Designing a minibinder against phosphoserine phosphatase

Our target was phosphoserine phosphatase, with this sequence: MKIKLIFFDMEGTLFRKACRDSKGNTAPSAWTLLAEHLGPKACEEEDYTKDKWNNSEYSGYVEWMEDTIKIFQKYGLDKKFFDKVMNSIEYHPGVKESFEELRKKGYKTALISGGFKAQADRALKDLRISHAFAACEFLWDDKEKLVHWNLLPCDYEGKLDFMKLIMKEHGLRKDECAFVGDGINDIPFAKAVGLSIAFNGAPELQKASTHSINQEEGKEDFRAVLKFL

The minibinder started out as: SEELKRAQRKLVEELKKIKKKIKEIVKKGPTEEFKKNGGKILEEYDKRIDALEREAFKIGINQEIYELIATVYYLSNLSKDILAQ

In silico complex, binder last:
């Protein structure tokens, strides 16, 4: 079947993995990078939220995010530092070139991410994506302190509700949709589309995906995705 | 147009009301009334959400409406999982 719309994850897929957890594992999450900047106590508390998630102690992704955000607020996350982090995370090589090629081929593109709206908005603008949804938007007071947040349940199974709405708007079947991602949080999405590509992804995502790309760490090039589109 | 923006604002208000109601169900957990009537209650919400979704596509769906519709569907599904327990 002919693919017409491609869904992308953000962190680790479009952007380089910029952080490591307290155990030294490479994580594509800006959440952990923010905790590292706030100090070792913030990191330790953020690690504990990951343990709670892995032990199924949250009712959903939104509740996990709320605990993590309260840690950031407790340790004094401010807008200036947040913006610096969001702007410091680089695209994988070949991402911008790949999106130019996708547009030339007539593909529509959408981004659905468990990450931050600030980062997703940058990708939306830079890559000219049609739809972008991100799980967390921070709101700052006039002293640039974190005072409020808007949360969307757009990770894990929650991404599918956003996918279905986009598909309905464009009149598309699942076999006309593709997905590109790297993490286990995207296994539900990979199973829901007609074509899925694990981009240097977790082994579990590769098993759930139509195609896998595995490149040497530090030599990732997103253009490899184009061979399947 | 101002008519389009007014229609979209009304739609946002209706979706926010549904979001608040379903979120209360999720937060409070299964009450005795919810255990007995939950299937019918959630079916009625699904019908309202579906109707508002169709209206949104007819009048023009914007980012806020996308987010609200997806969120209320998520909460509805979560409520169904709670009911099944």
């Amino acid at each position: 079947m002919k693919i017409k719309l491609i869904f992308f994850d953000m962190e680790g897929t479009l952007f380089r993995k910029a952080c490591r957890d307290s155990k030294g594992n490479t994580a594509p999450s800006a959440w952990t990078l923010l905790a590292e900047h706030l100090g070792p106590k913030a990191c330790e508390e953020e690690d504990y939220t990951k343990d709670k998630w892995n032990n199924s102690e949250y009712s959903g992704y939104v509740e996990w995010m709320e605990d993590t955000i309260k840690i950031f607020q407790k340790y004094g996350l401010d807008k200036k530092f947040f913006d610096k982090v969001m702007n410091s995370i680089e695209y994988h090589p070949g991402v911008k070139e790949s999106f130019e090629e996708l547009r030339k081929k007539g593909y529509k593109t959408a981004l659905i991410s468990g990450g931050f709206k600030a980062q997703a908005d940058r990708a939306l603008k830079d890559l000219r994506i049609s739809h972008a949804f991100a799980a967390c938007e921070f709101l700052w007071d006039d002293k640039e302190k974190l005072v409020h947040w808007n949360l969307l349940p757009c990770d894990y199974e929650g991404k599918l509700d956003f996918m279905k709405l986009i598909m309905k708007e464009h009149g598309l079947r699942k076999d006309e949709c593709a997905f590109v991602g790297d993490g286990i949080n995207d296994i539900p999405f990979a199973k829901a589309v007609g074509l899925s590509i694990a981009f240097n992804g977790a082994p579990e995502l590769q098993k759930a995906s139509t195609h896998s790309i595995n490149q040497e760490e530090g030599k990732e090039d997103f253009r490899a995705v184009l061979k399947f589109l | 147009s101002e008519e389009l923006k007014r229609a979209q604002r009304k739609l946002v208000e209706e979706l926010k009301k549904i979001k608040k109601k379903i979120k209360e169900i999720v937060k409070k957990g299964p009450t005795e009334e919810f255990k007995k009537n939950g299937g019918k209650i959630l079916e009625e919400y699904d019908k309202r959400i579906d109707a508002l979704e169709r209206e949104a596509f007819k009048i023009g769906i914007n980012q806020e409406i996308y987010e609200l519709i997806a969120t209320v569907y998520y909460l509805s599904n979560l409520s169904k999982d709670i009911l099944a327990q």

All the structures and binding effects here were computed rather than measured, and they may be mistaken.

We began with two mutations in the binder, I61→R/A70→T. I61, in a loop, only grazed the target's E169, while A70, on helix 3, sat against the target's D161 and F162. Predicted binding was greatly reduced, and the variant had no reliable placement on the target. Both side chains became more polar, which may have been costly, but their effects could not be separated. The starting design remained our template, the best design so far.

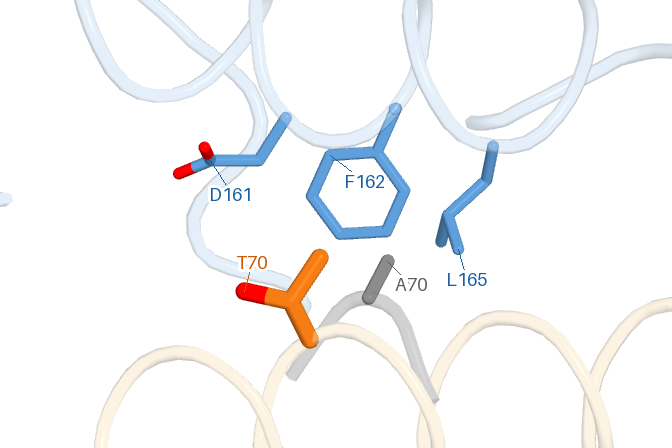
A70→T is shown with the old side chain in gray, the new one in orange, and target residues D161, F162 and L165 in blue. Only one of the repeated predictions is pictured each time, with dashes for its possible hydrogen bonds; the discussion ignores those that don't recur across predictions.

The next step was I61→M/I69→V, changing the same loop residue near the target's E169 along with a helix 3 isoleucine that rested on the target's L165. Again, predicted binding was sharply reduced. No dependable complex emerged. Valine is a carbon shorter than isoleucine and might have reached L165 less well, though either mutation could have been responsible.

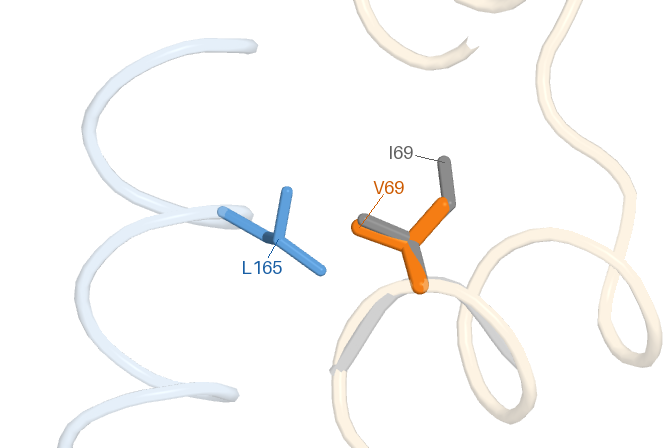
I69→V appears beside target L165, with the variant laid onto the template's pose.

Then came A70→V alone, at the alanine that touched the target's D161 and F162. This greatly improved predicted binding. Valine kept those neighbors and added the target's G158. A turn along the helix, the binder's Y74 gained contact with target G60 and hydrogen bonds to the backbone of target Y61 and V62. The extra methyl groups probably filled spare room and helped seat the helix. This variant became the template.

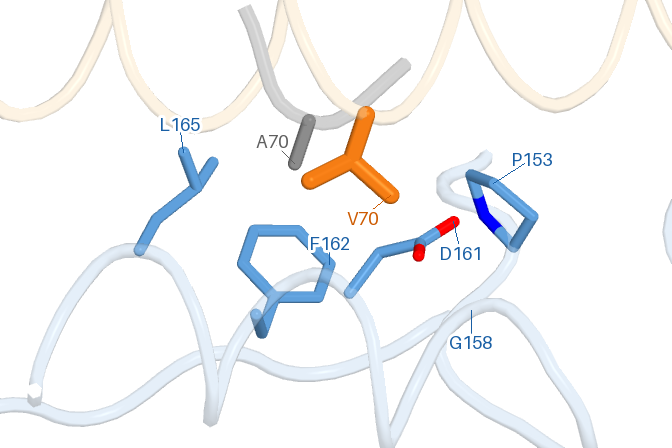
A70→V is drawn among target residues P153, G158, D161, F162 and L165.

With Y66→Q/Y74→F, we turned to two of the binder's tyrosines. Y66 lay against the target's H131, F133, L165, I166 and E169, hydrogen bonding to that glutamate. Y74 touched the target's G60, V62 and P153, with hydrogen bonds to E63 and the backbone of Y61 and V62. The result was a large reduction in predicted binding, with no trustworthy pose. Glutamine gave up an aromatic ring and phenylalanine a hydroxyl, and either loss could have mattered.

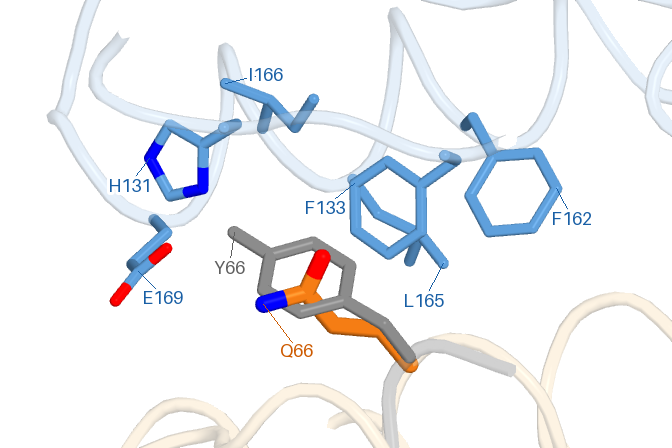
Y66→Q is overlaid on the template's pose, near target H131, F133, L165, I166 and E169.

In E67→V/T71→L, the binder's glutamate had leaned on target F133 and L152, and its threonine had just brushed target L152 and P153. Predicted binding was reduced. Valine kept the glutamate's partners and leucine met L152; elsewhere, the binder's Y74 settled against target E63, while its V70 lost target G158. The greasier pair may have nudged the helix out of its earlier fit.

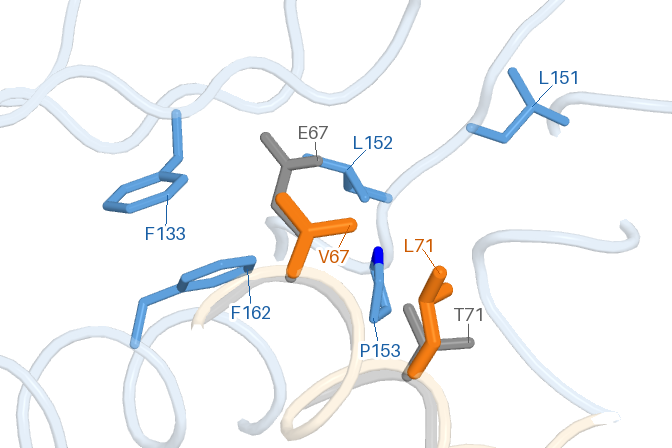
E67→V/T71→L is shown with target F133, L151, L152, P153 and F162.

Over on helix 2, F57→Q replaced a ring that covered the target's L165, K168 and E169. Predicted binding was strongly reduced. Glutamine still touched K168 and made a hydrogen bond to the backbone of E169, but it left L165. The binder's V70 and Y73 also lost target G158 and D161, respectively. A new hydrogen bond apparently could not replace a broad nonpolar face lying over leucine and the carbon stems of charged residues.

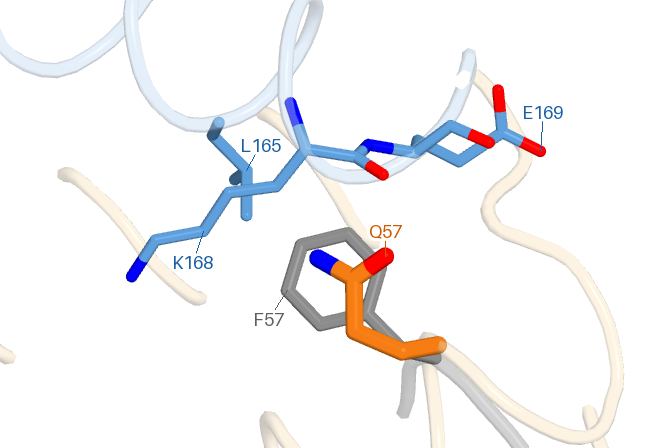
F57→Q is seen against target L165, K168 and E169.

The following step introduced charges through Q63→E/Y66→R. The binder's Q63 had touched target F133 and hydrogen bonded to the backbone of target A132, while Y66 spanned the target's strand at H131 and F133 and its helix around L165. Predicted binding came out much reduced, and the binder's position was uncertain. Glutamate lacks glutamine's hydrogen bond donor, and arginine would bring charge into a largely nonpolar spot, so both were plausible causes.

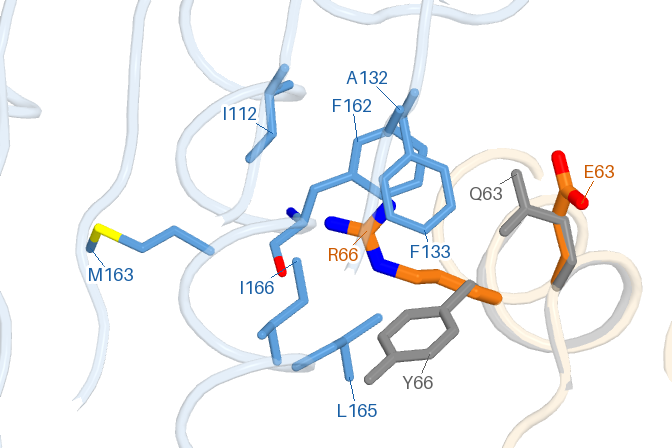
Q63→E/Y66→R is superimposed on the template's pose, with target A132, F133, F162, L165 and I166.

Next we had R54→D/I61→M. R54, on the binder's helix 2, had no lasting contact with the target, and I61 scarcely reached target E169. Predicted binding improved. Aspartate formed a salt bridge with the target's K168, and methionine lay against E169. A complementary charge and a longer, flexible side chain could each have helped, and both were carried into the new template. Methionine's presence here also suggested that I69→V had been the trouble earlier, although the background differed.

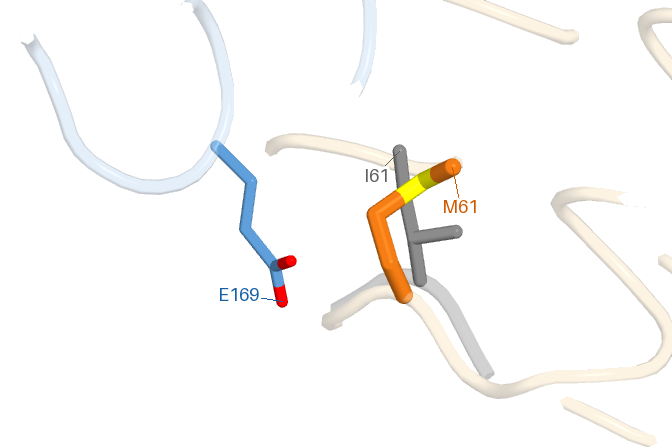
I61→M is pictured next to target E169.

Q63→S/Y73→A shortened two side chains on helix 3: the glutamine that met the target's A132 backbone and F133, and a tyrosine resting on the target's D161. For this pair, predicted binding was greatly reduced. There was no convincing complex to inspect. The smaller residues may simply have fallen short of their partners, but we could not tell which mattered more.

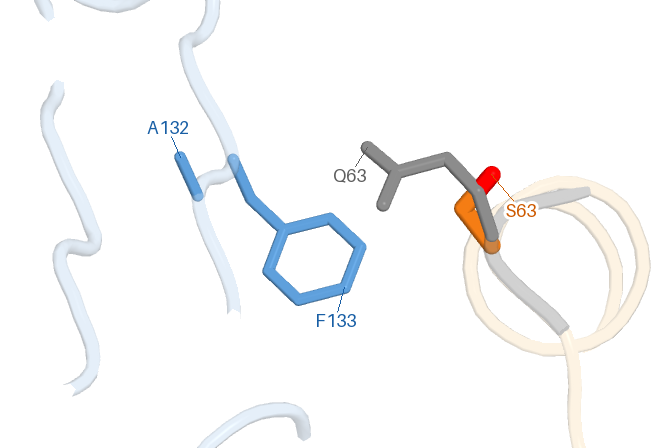
Q63→S is placed on the template's pose beside target A132 and F133.

In E53→H/Y66→F, the binder's E53 had touched target L165 and formed a salt bridge with target K168, while Y66 had combined its broad packing with a hydrogen bond to target E169. Predicted binding was heavily reduced, and the pose was left unresolved. Histidine removed a negative charge and phenylalanine a hydroxyl, so the loss of either polar interaction might have been to blame.

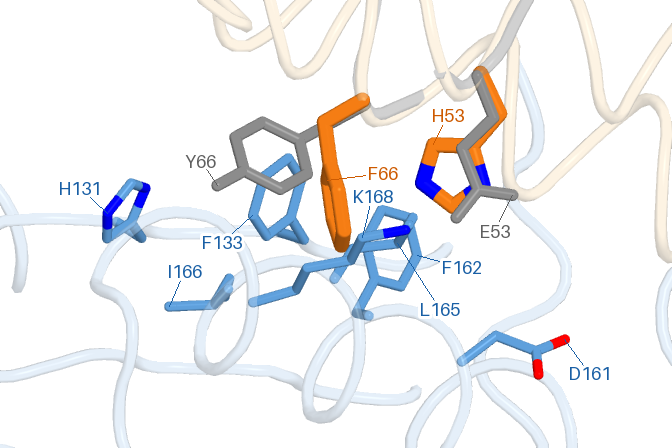
E53→H/Y66→F is laid onto the template's pose, among target H131, F133, L165, I166 and K168.

We returned to the binder's loop with M61→S, where methionine lay against target E169. That one mutation greatly reduced predicted binding. Serine made no persistent contact, the binder's Y66 lost target H131 and I166, and its Y73 lost target D161. A sizable nonpolar residue here, methionine or the earlier isoleucine, seemed to support the interface beyond its own neighborhood.

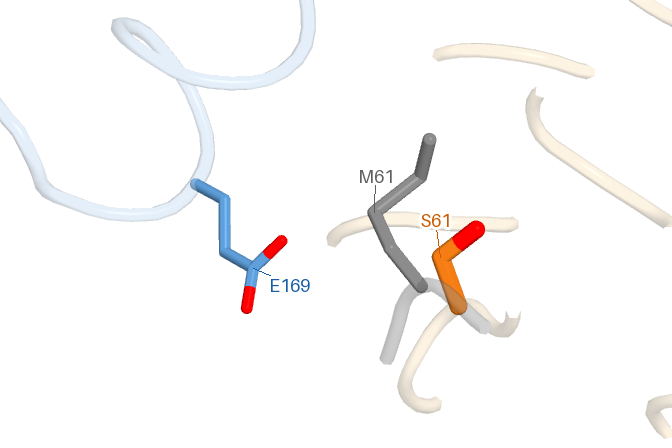
M61→S is shown alongside target E169.

Y66→Q/V70→M changed the tyrosine that bridged the target's strand and helix, together with the valine, by now nestled among target P153, G158, D161 and F162. The reduction in predicted binding was large. Glutamine retained only F133, L165 and the hydrogen bond to E169 on the target, and the new methionine touched D161, F162 and L165. The binder's M61 also reached target L165, but its E53 and I69 lost that leucine, and the E53 salt bridge broke. A missing ring, added bulk, or both probably rearranged the packing.

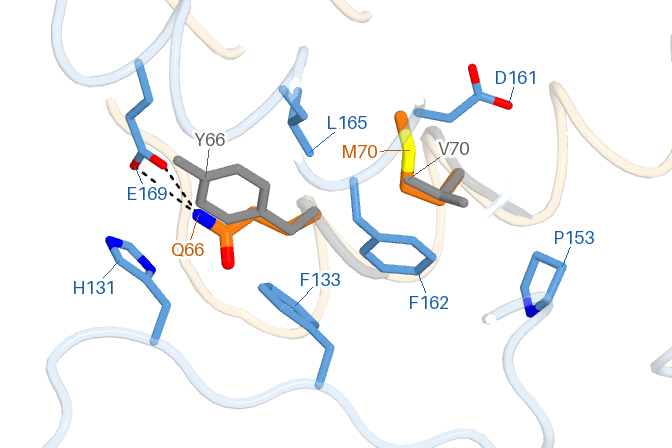
Y66→Q/V70→M appears with target H131, F133, P153, D161, F162, L165 and E169.

Y74→V exchanged the binder tyrosine that touched target P153 and engaged the target's G60 to E63 stretch through packing and hydrogen bonds. Predicted binding was severely reduced. The binder adopted a different pose, with valine against the target's H131, F133, I166 and E169. Valine has neither tyrosine's reach nor its hydroxyl, which suggested that Y74 had helped fix the binder's orientation.

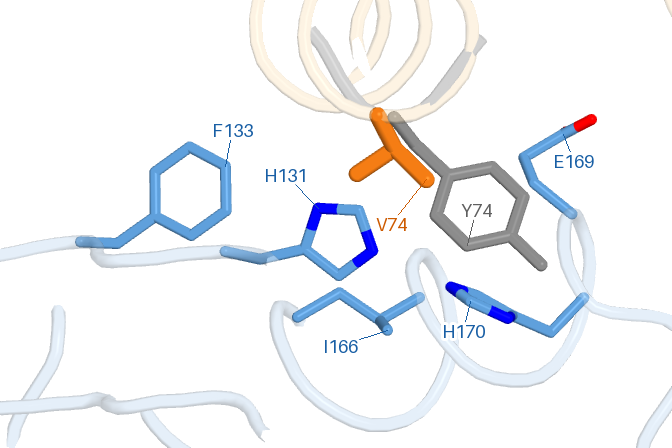
Y74→V is shown with the old binder laid onto the new pose, near target H131, F133, I166, E169 and H170.

Two aromatic rings arrived with V70→Y/T71→F. The binder's valine had occupied the space by target P153, G158, D161 and F162, and its threonine had only skimmed target L152 and P153. Predicted binding was greatly reduced, with no credible docking arrangement. Crowding by one or both rings was a reasonable guess, though we had no contacts to confirm it.

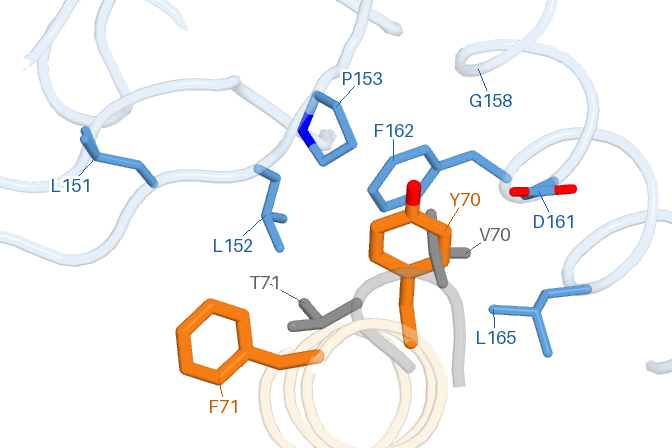
V70→Y/T71→F is drawn with target L152, P153, G158, D161 and F162.

Another step combined F57→Y/E67→K. The binder's F57 had covered target L165, K168 and E169, and its E67 had rested on target F133 and L152. Here predicted binding was reduced. Lysine kept the glutamate's partners, whereas tyrosine held K168 and E169 but lost L165, and the binder's E53 lost its salt bridge to K168. The added hydroxyl may have shifted the ring, although the charge reversal could also have contributed.

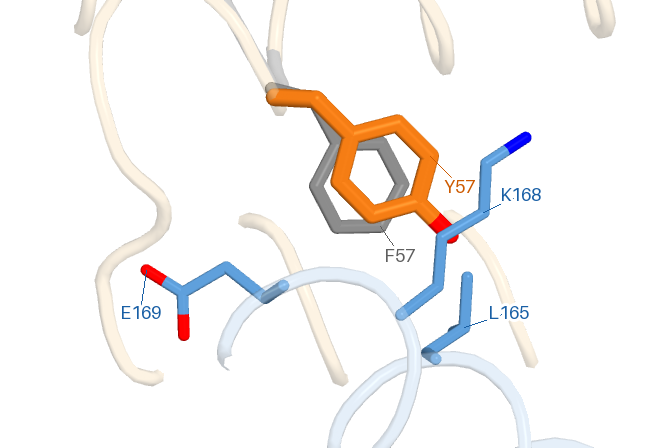
F57→Y is displayed beside target L165, K168 and E169.

V70→L added one carbon to the binder side chain that sat among target P153, G158, D161 and F162. Predicted binding was sharply reduced. Leucine kept D161 and F162 but lost P153 and G158, while the binder's M61 picked up target L165. Shape probably mattered: leucine is longer and branches farther from the backbone, and it seemed to fit poorly in a space that alanine had underfilled.

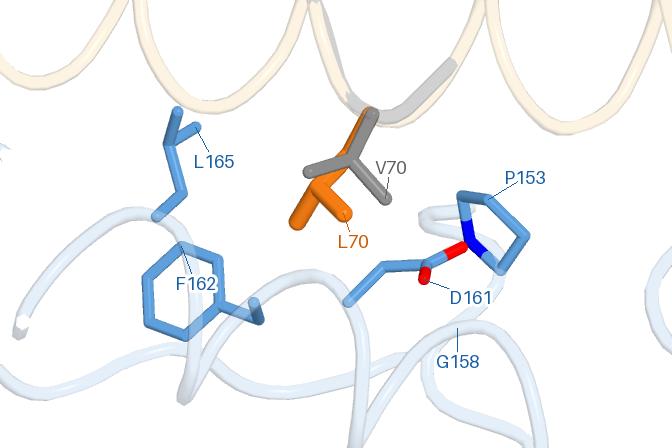
V70→L is shown amid target P153, G158, D161, F162 and L165.

The best design overall therefore carried R54→D/I61→M/A70→V. Its predicted binding was greatly improved over the start, and its interface was modelled with confidence. Its sequence was: SEELKRAQRKLVEELKKIKKKIKEIVKKGPTEEFKKNGGKILEEYDKRIDALEDEAFKIGMNQEIYELIVTVYYLSNLSKDILAQ

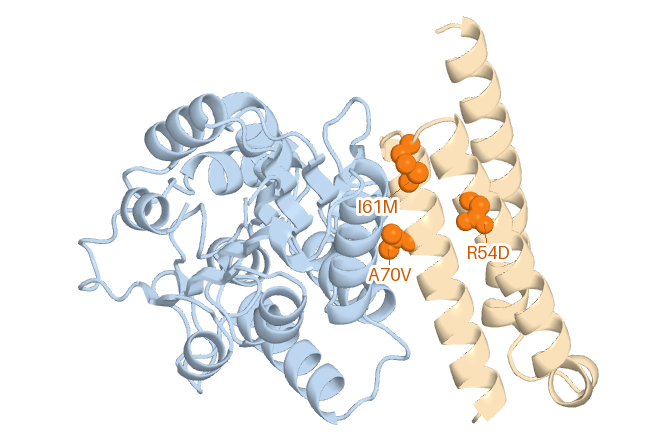
The whole final complex has the target in pale blue and the binder in pale orange, with the side chains from R54→D/I61→M/A70→V as orange spheres.

So what did this target want from a binder? On helix 3, the predictions favored a compact, branched, nonpolar valine at position 70, and a tyrosine at 74 that could reach and hydrogen bond to the target's Y61 to E63 stretch. They also favored phenylalanine at binder position 57, over target L165, K168 and E169, and a long nonpolar methionine at 61 beside target E169. Single mutations supported each of these preferences.

With less certainty, because the mutations came in pairs, the predictions favored a binder with tyrosine at 66 spanning the target's strand and helix, glutamine at 63 for the target's A132 backbone, and isoleucine at 69 and tyrosine at 73 for packing. Acidic residues at 53 and 54 suited the target's K168. The things to avoid were small or polar replacements for the large packing residues, anything bulkier than valine at 70, and the assumption that a greasier surface must help, which did not hold at 67 and 71. Above all, the predictions favored nonpolar side chains that fitted closely, with polar groups placed where the target offered a partner.